The target is a glutathione S-transferase N-terminal domain-containing protein from Hyphomicrobiales.

Target sequence: MSDTVFKPSVYLLHGCPFCMKLRLFLLEAKLIDQVDILLVKSDSDELRHVKEKLAVYLPKVGFPTVELTPGQYMAESDDIIAWFAEGAGIDIETLPTFQDFASGIFNRHLGLYRENMQLKQQTT

Starting nanobody, numbered sequentially along the chain: QVQLVESGGGLVQPGGSLRLSCAASGFNVSKSPINWVRQPPGKGLEWVSDIYLRHGDSTYVDSVEGRFTIIRDNDKKMVYLQMTSLKTEDTAVYYCAKDVGYDEHEILRHEGQGTQVTVSS

Predicted complex (target, then binder):
Amino acid sequence: MSDTVFKPSVYLLHGCPFCMKLRLFLLEAKLIDQVDILLVKSDSDELRHVKEKLAVYLPKVGFPTVELTPGQYMAESDDIIAWFAEGAGIDIETLPTFQDFASGIFNRHLGLYRENMQLKQQTT
Amino acid sequence: QVQLVESGGGLVQPGGSLRLSCAASGFNVSKSPINWVRQPPGKGLEWVSDIYLRHGDSTYVDSVEGRFTIIRDNDKKMVYLQMTSLKTEDTAVYYCAKDVGYDEHEILRHEGQGTQVTVSS
């Protein structure tokens, strides 16, 4: 039985590398069952509803976002990871799959994204 | 409030050295990746280096591997880029950046104003 304490709500966008980074951390750290995951797709009515809900609490809605305690929201994937890790007494340096993703494929993806966006601005 | 302030740029001859500094505040610096990116004249942004928790978590673009070293000082909340064996193709504006999320259309990030590095004879 889950206890009756507030369970954080994790809002994720499909295809978002920051969201996958958080999700992988929660899985490897064995914290995934302590949160409620809401994963939404781009260009969906569900995404529009989530953005409207979160806009009450955040000046700029982005993903991932977590309701940590009732009415208290946090965006910024690394801050969210740090919050959960500190609360659970977990050293994220001891999570090899998370570290490999975060320092490897994730960073490479961001580098390619930045290059692509700059190239598009130069051609338009 | 997240702030990143770059400094330490300048004019240097090929083969010379510089150390760039990034003063960081408003987030958990010790638990967050910090990037160095650069923009050469008339070109797009190029990712240079990243550090997550320790020097062992550092990665570099191939063109600077072995010449640049990214260093984090958690006590001072500083990230450094130690550049050696500088080449003219290293000429660029260098930015310190933190990528934080995605809003369906673009990566959300914080970055400083940049610091100019010019490598010329």

All structures and binding effects here are model predictions, and experiments might show something different.

## Trial 1: E106F

Binder E106, in the CDR3 loop, only grazes target Y113. Would E106F help or hurt the predicted interaction?

It hurts, and the starting nanobody remains the working design. The variant has no reliable pose, so contacts cannot say why, though a bulky ring may be hard to accommodate here.

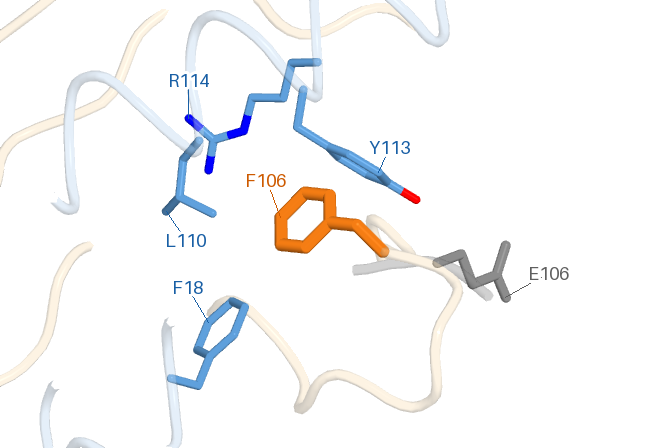
E106F, with the old side chain in gray, the new one in orange, and target F18, L110, Y113 and R114 in blue. Dashes in these pictures mark polar contacts in a single prediction; the text counts only contacts that most of the models share.

## Trial 2: D99H/V100N

In CDR3, D99 rests against target F18 and forms a salt bridge with target R114. Binder V100 touches target E76 and shares a backbone hydrogen bond with target S77. Should D99H/V100N count as a predicted gain in binding?

No, it is expected to lose binding, and its placement is uncertain. Removing the negative charge or making position 100 polar could each be responsible.

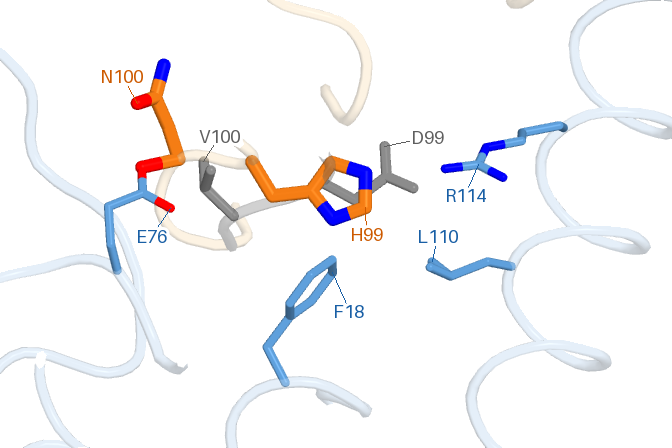
D99H/V100N with target F18, E76, L110 and R114.

## Trial 3: Y102F

Y102, in the middle of CDR3, nestles against target L13, C16 and F18, and its backbone hydrogen-bonds to that of target F63. Imagine the working design with only Y102F changed: how would its predicted affinity compare?

It is lower, with no dependable bound structure. Only the hydroxyl is removed, which suggests that the ring's polar group or extra reach matters.

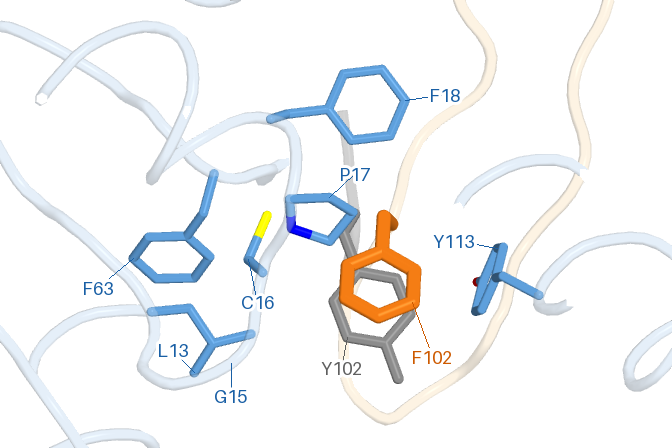
Y102F with target residues including L13, C16, F18 and F63.

## Trial 4: Y102T

Y102T puts a small, branched residue in place of the ring lying against target L13, C16 and F18. Is that expected to help or hurt?

It hurts predicted binding, and the new contacts are unclear. Threonine has a hydroxyl but is probably too short to cover this hydrophobic patch.

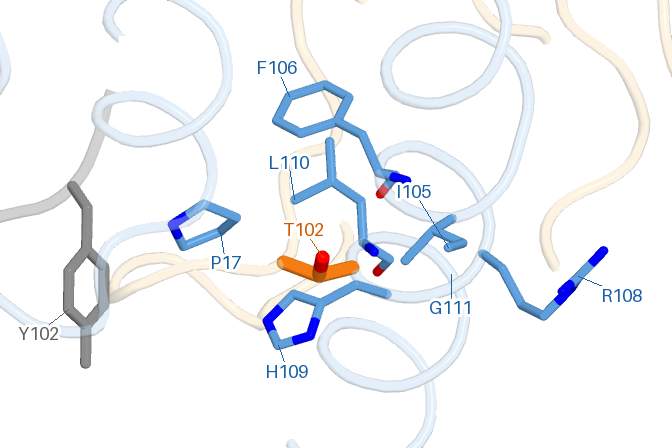
Y102T laid onto the earlier design's pose, with target residues including P17, F106 and L110.

## Trial 5: R109E/H110R

At the end of CDR3, R109 sits near the similarly charged target R114, and binder H110 hydrogen-bonds to target E76. Is R109E/H110R predicted to be a gain-of-binding variant?

No, modelled binding weakens, and no clear pose emerges. Both new charges look complementary to the target, yet the pair does worse, and their separate effects cannot be told apart.

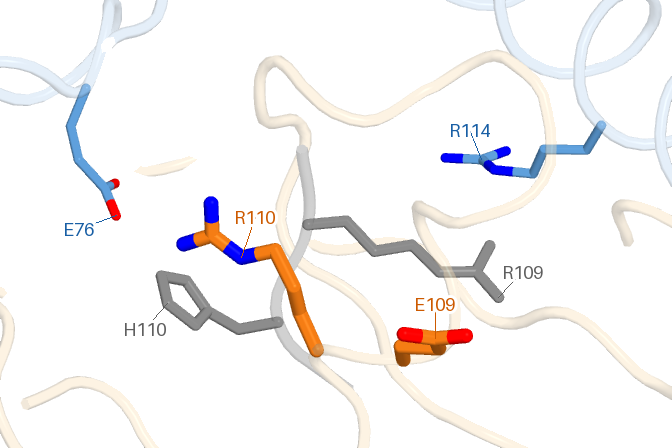
R109E/H110R overlaid on the earlier design's pose, with target E76 and R114.

## Trial 6: K98T

K98, at the base of CDR3, makes a salt bridge with target E76. If K98T were the only difference, how would computed affinity compare?

It falls below that of the working design. The variant cannot be placed reliably, but a short, neutral threonine presumably cannot replace lysine's attraction to this acidic surface.

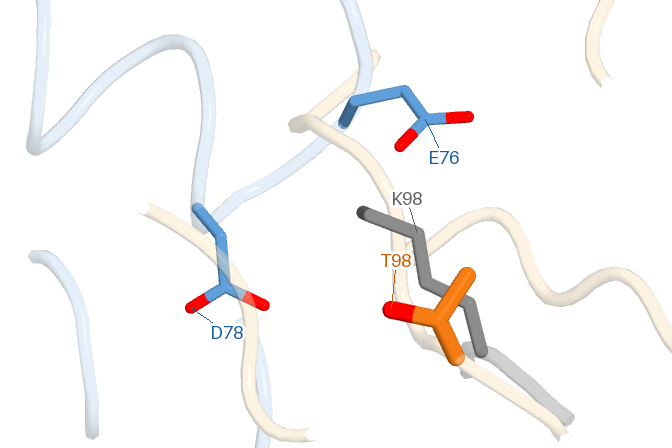
K98T laid onto the earlier design's pose, with target E76 and D78.

## Trial 7: D50Y/V100R

D50, at the edge of CDR2, brushes target N107, while binder V100 lies against target E76 and bonds to the backbone of S77. Would D50Y/V100R help or hurt the modelled interaction?

It hurts, leaving no trustworthy pose. Both replacements are larger and could crowd the interface. Since V100 again changes alongside another residue, its own role stays unresolved.

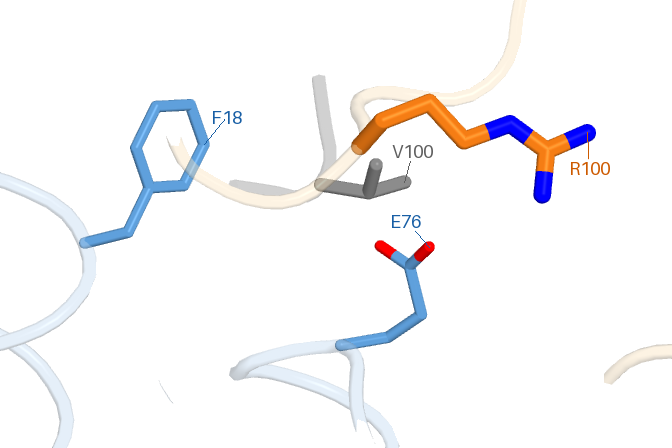
The V100R mutation with target F18 and E76.

## Trial 8: Y102R

Y102R exchanges the ring covering target L13, C16 and F18 for a long, positive side chain. Should it be considered a predicted gain in binding?

No, it loses predicted binding, and its position on the target is uncertain. Arginine has reach, but a flexible, charged chain is probably a poor substitute for an aromatic face on this nonpolar patch.

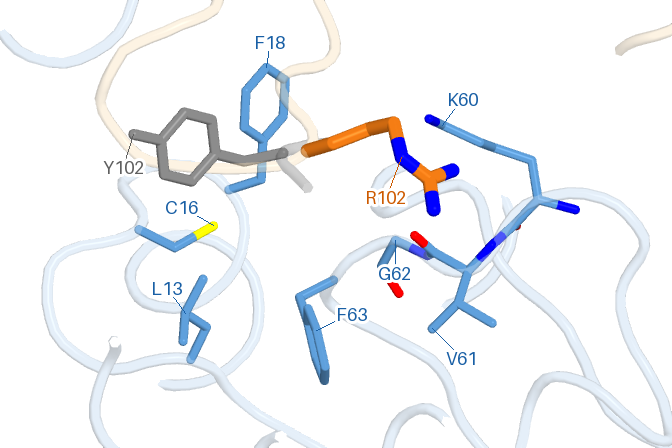
Y102R overlaid on the earlier design's pose, with target residues including L13, C16, F18 and K60.

## Trial 9: I107L

I107 in CDR3 fits against target F18, L110 and Y113, and its backbone hydrogen-bonds to Y113. Picture a version differing only by I107L: where would its predicted affinity stand?

Lower than the working design's, with no settled pose to inspect. The two residues match in size and are similarly hydrophobic, so the site may depend on where the side chain branches.

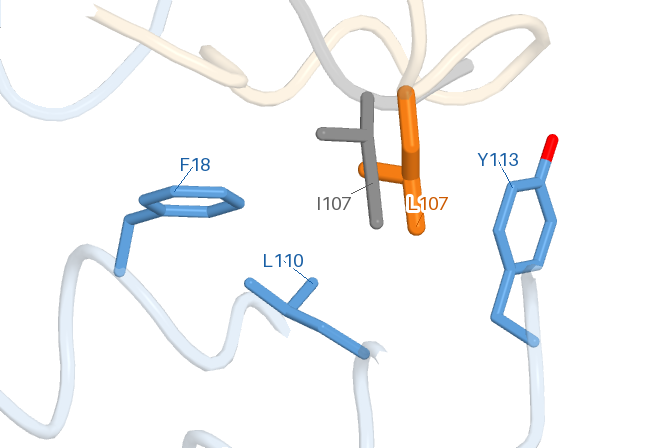
I107L with target F18, L110 and Y113.

## Trial 10: K31L

K31, in CDR1, leans on A82 in a target helix. Would K31L help or hurt the predicted interaction?

It helps, and K31L enters the working design. The pose shifts, with L31 settling against target D78, I92 and F98. Binder K98 gains a salt bridge with target D78, while binder R54 loses its packing against target E93. Leucine probably suits the hydrophobic I92 and F98 better than a charged lysine does.

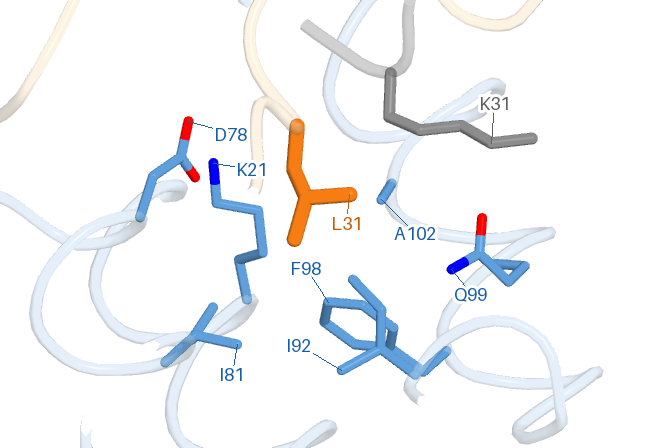
K31L, with the old binder laid onto the new pose and target residues including D78, I81, I92 and F98.

## Trial 11: H55N/H105G

H55 in CDR2 has no lasting contact with the target, and H105 in CDR3 only skims target Y113. Should H55N/H105G be called a gain-of-binding variant in the predictions?

Yes, it gains predicted binding, and both mutations are carried forward. N55 just reaches target S103, and G105 still only skims Y113. Elsewhere, binder V29 meets target D78, binder Y102 meets target P17, and binder D103 forms a salt bridge with target K51, while binder E104 loses its packing against target S42. Smaller residues may let the loops settle better, but neither mutation can be credited alone.

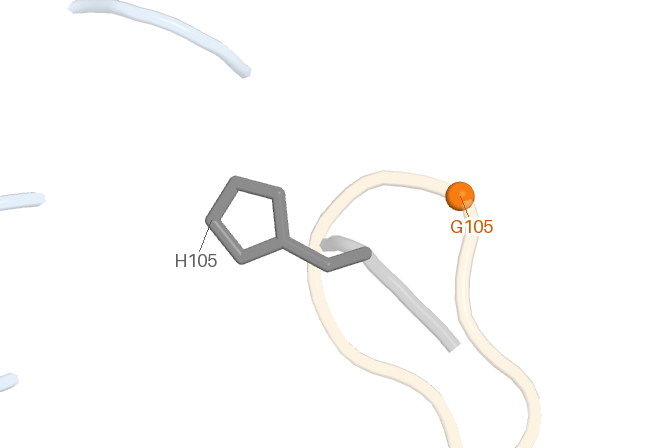
The H105G mutation, with no target residue close enough to be drawn.

## Trial 12: S32Y

S32 in CDR1 hydrogen-bonds to target K21 and D78, and its backbone also bonds to D78. Imagine S32Y as the only change: how would modelled affinity compare?

It is far lower. Y32 presses against target F18, K21, D78 and F106 without serine's hydrogen bonds. Some contacts appear elsewhere, but binder V29 leaves target D78 and A82, and binder L31 loses a backbone bond to target K21. The ring likely disrupts a tight polar site.

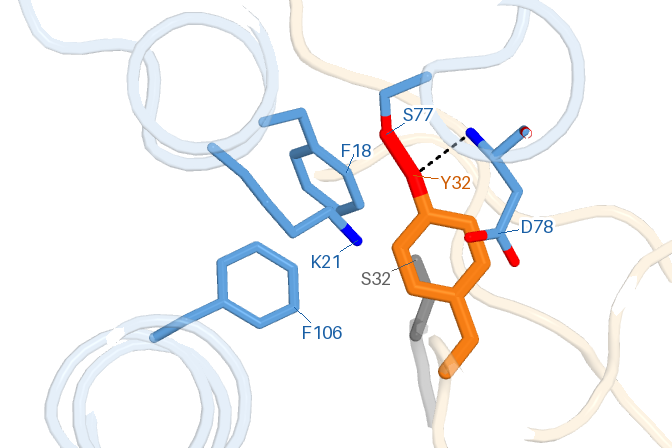
S32Y with target F18, K21, S77, D78 and F106.

## Trial 13: S32W

S32W replaces the same serine, bonded to target K21 and D78, with tryptophan. Would this help or hurt predicted binding?

It hurts greatly. W32 lies against target D78, I81, I92 and F98, but serine's hydrogen bonds are gone, and binder V29 loses target D78, A82 and I92. With either aromatic residue, added packing seems unable to make up for a disturbed CDR1.

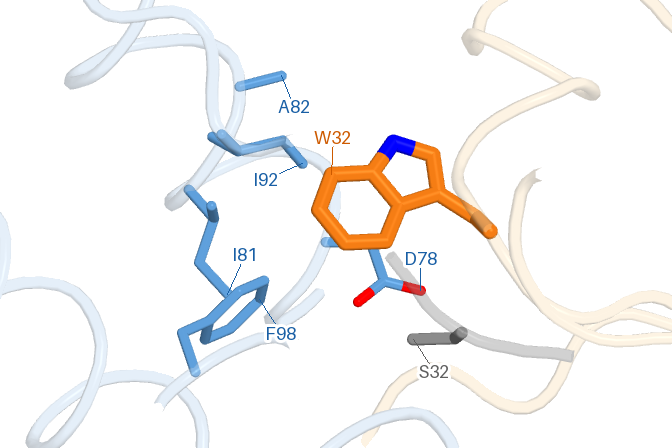
S32W, with the old binder laid onto the new pose and target D78, I81, A82, I92 and F98.

## Trial 14: E106V

Binder E106 still makes only glancing contact with target Y113. Does E106V qualify as a predicted gain in binding?

No, predicted binding is about the same, and the working design keeps E106. Valine also just grazes Y113, while binder L31 loses its backbone bond to target K21. The charge at 106 appears dispensable, so the earlier loss with phenylalanine may reflect its bulk or the different parent design.

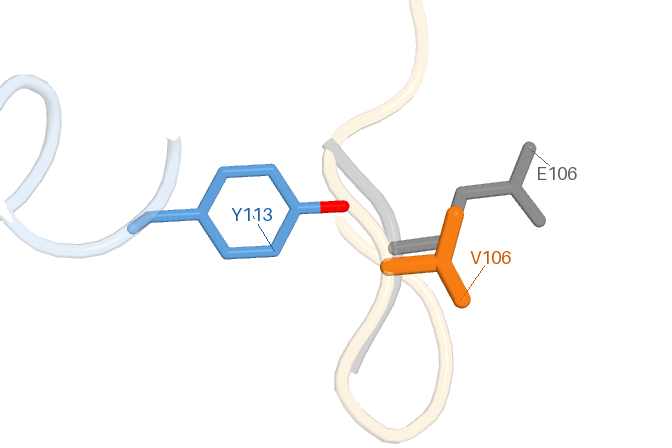
E106V with target Y113.

## Trial 15: R109D

Binder R109 remains close to target R114, positive beside positive. Suppose only R109D is introduced: how would computed affinity compare?

It is far lower. D109 does form a salt bridge with R114, and other contacts appear, including one between binder R54 and target E93. However, binder V29 loses target D78, A82 and I92. The new pairing may pull the binder into a position that suits CDR1 less well.

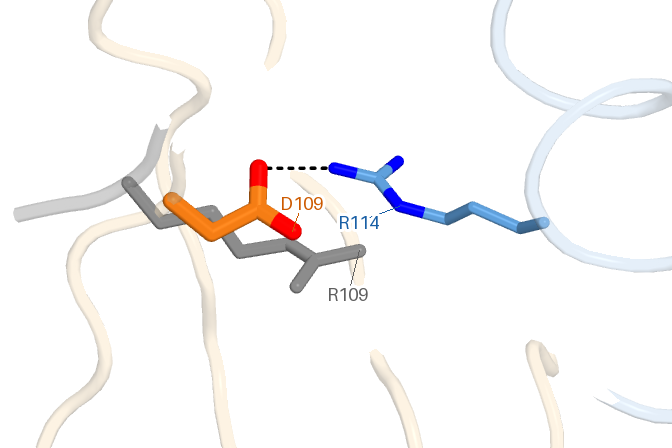
R109D with target R114.

## Trial 16: Y102W

Binder Y102 now covers target L13, C16, P17 and F18, with its backbone bonded to target F63. Would Y102W help or hurt the modelled interaction?

It helps, and the mutation is kept. W102 retains C16, P17, F18 and the backbone bond, while trading target L13 for Y113. Binder K98 loses its salt bridge with target E76. The larger ring probably spans the patch better and, like tyrosine but unlike phenylalanine, it carries a polar group.

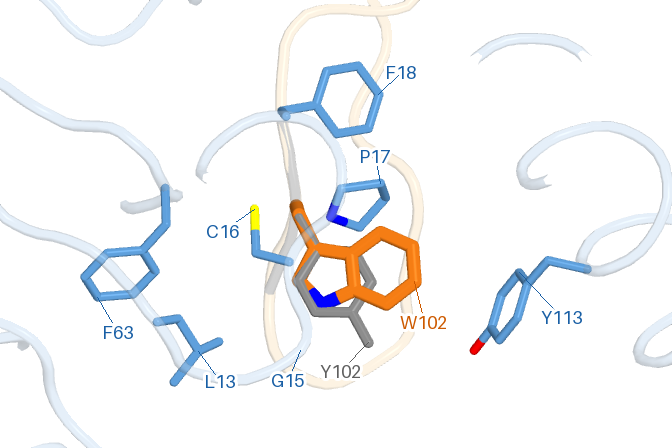
Y102W with target residues including L13, C16, P17, F18, F63 and Y113.

## What this target wants

The best design overall carries K31L/H55N/Y102W/H105G and is predicted to bind far better than the starting nanobody.

Final sequence: QVQLVESGGGLVQPGGSLRLSCAASGFNVSLSPINWVRQPPGKGLEWVSDIYLRNGDSTYVDSVEGRFTIIRDNDKKMVYLQMTSLKTEDTAVYYCAKDVGWDEGEILRHEGQGTQVTVSS

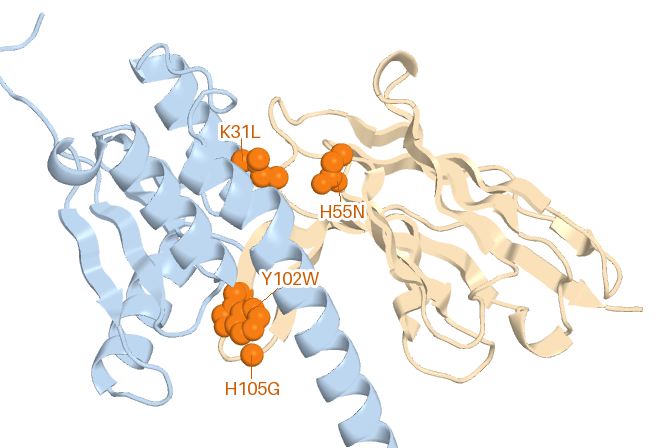
The whole final complex, with the target pale blue, the binder pale orange and side chains that differ from the start as orange spheres.

In CDR3, the predictions favor tryptophan at 102 and isoleucine at 107, which share the target surface around F18 and Y113. In CDR1, they favor leucine at 31 against target I81, I92 and F98, beside a small serine at 32 that hydrogen-bonds to target K21 and D78. Asparagine at 55 and glycine at 105 are favored as a pair.

Polar contacts surround these anchors in the final model. Binder K98 pairs with target D78, binder D103 and E104 with target K51, binder D50 with target R114, and binder R54 with target E93. The backbone of binder V100 bonds to target S77. Of these binder residues, only K98 is tested alone, and lysine is preferred to threonine.

The predictions argue against large aromatics at binder position 32, phenylalanine, threonine or arginine at 102, and leucine at 107. Position 106 tolerates valine, while phenylalanine fares worse. They also disfavor aspartate at 109, where an attractive new salt bridge comes with lost packing elsewhere in the interface.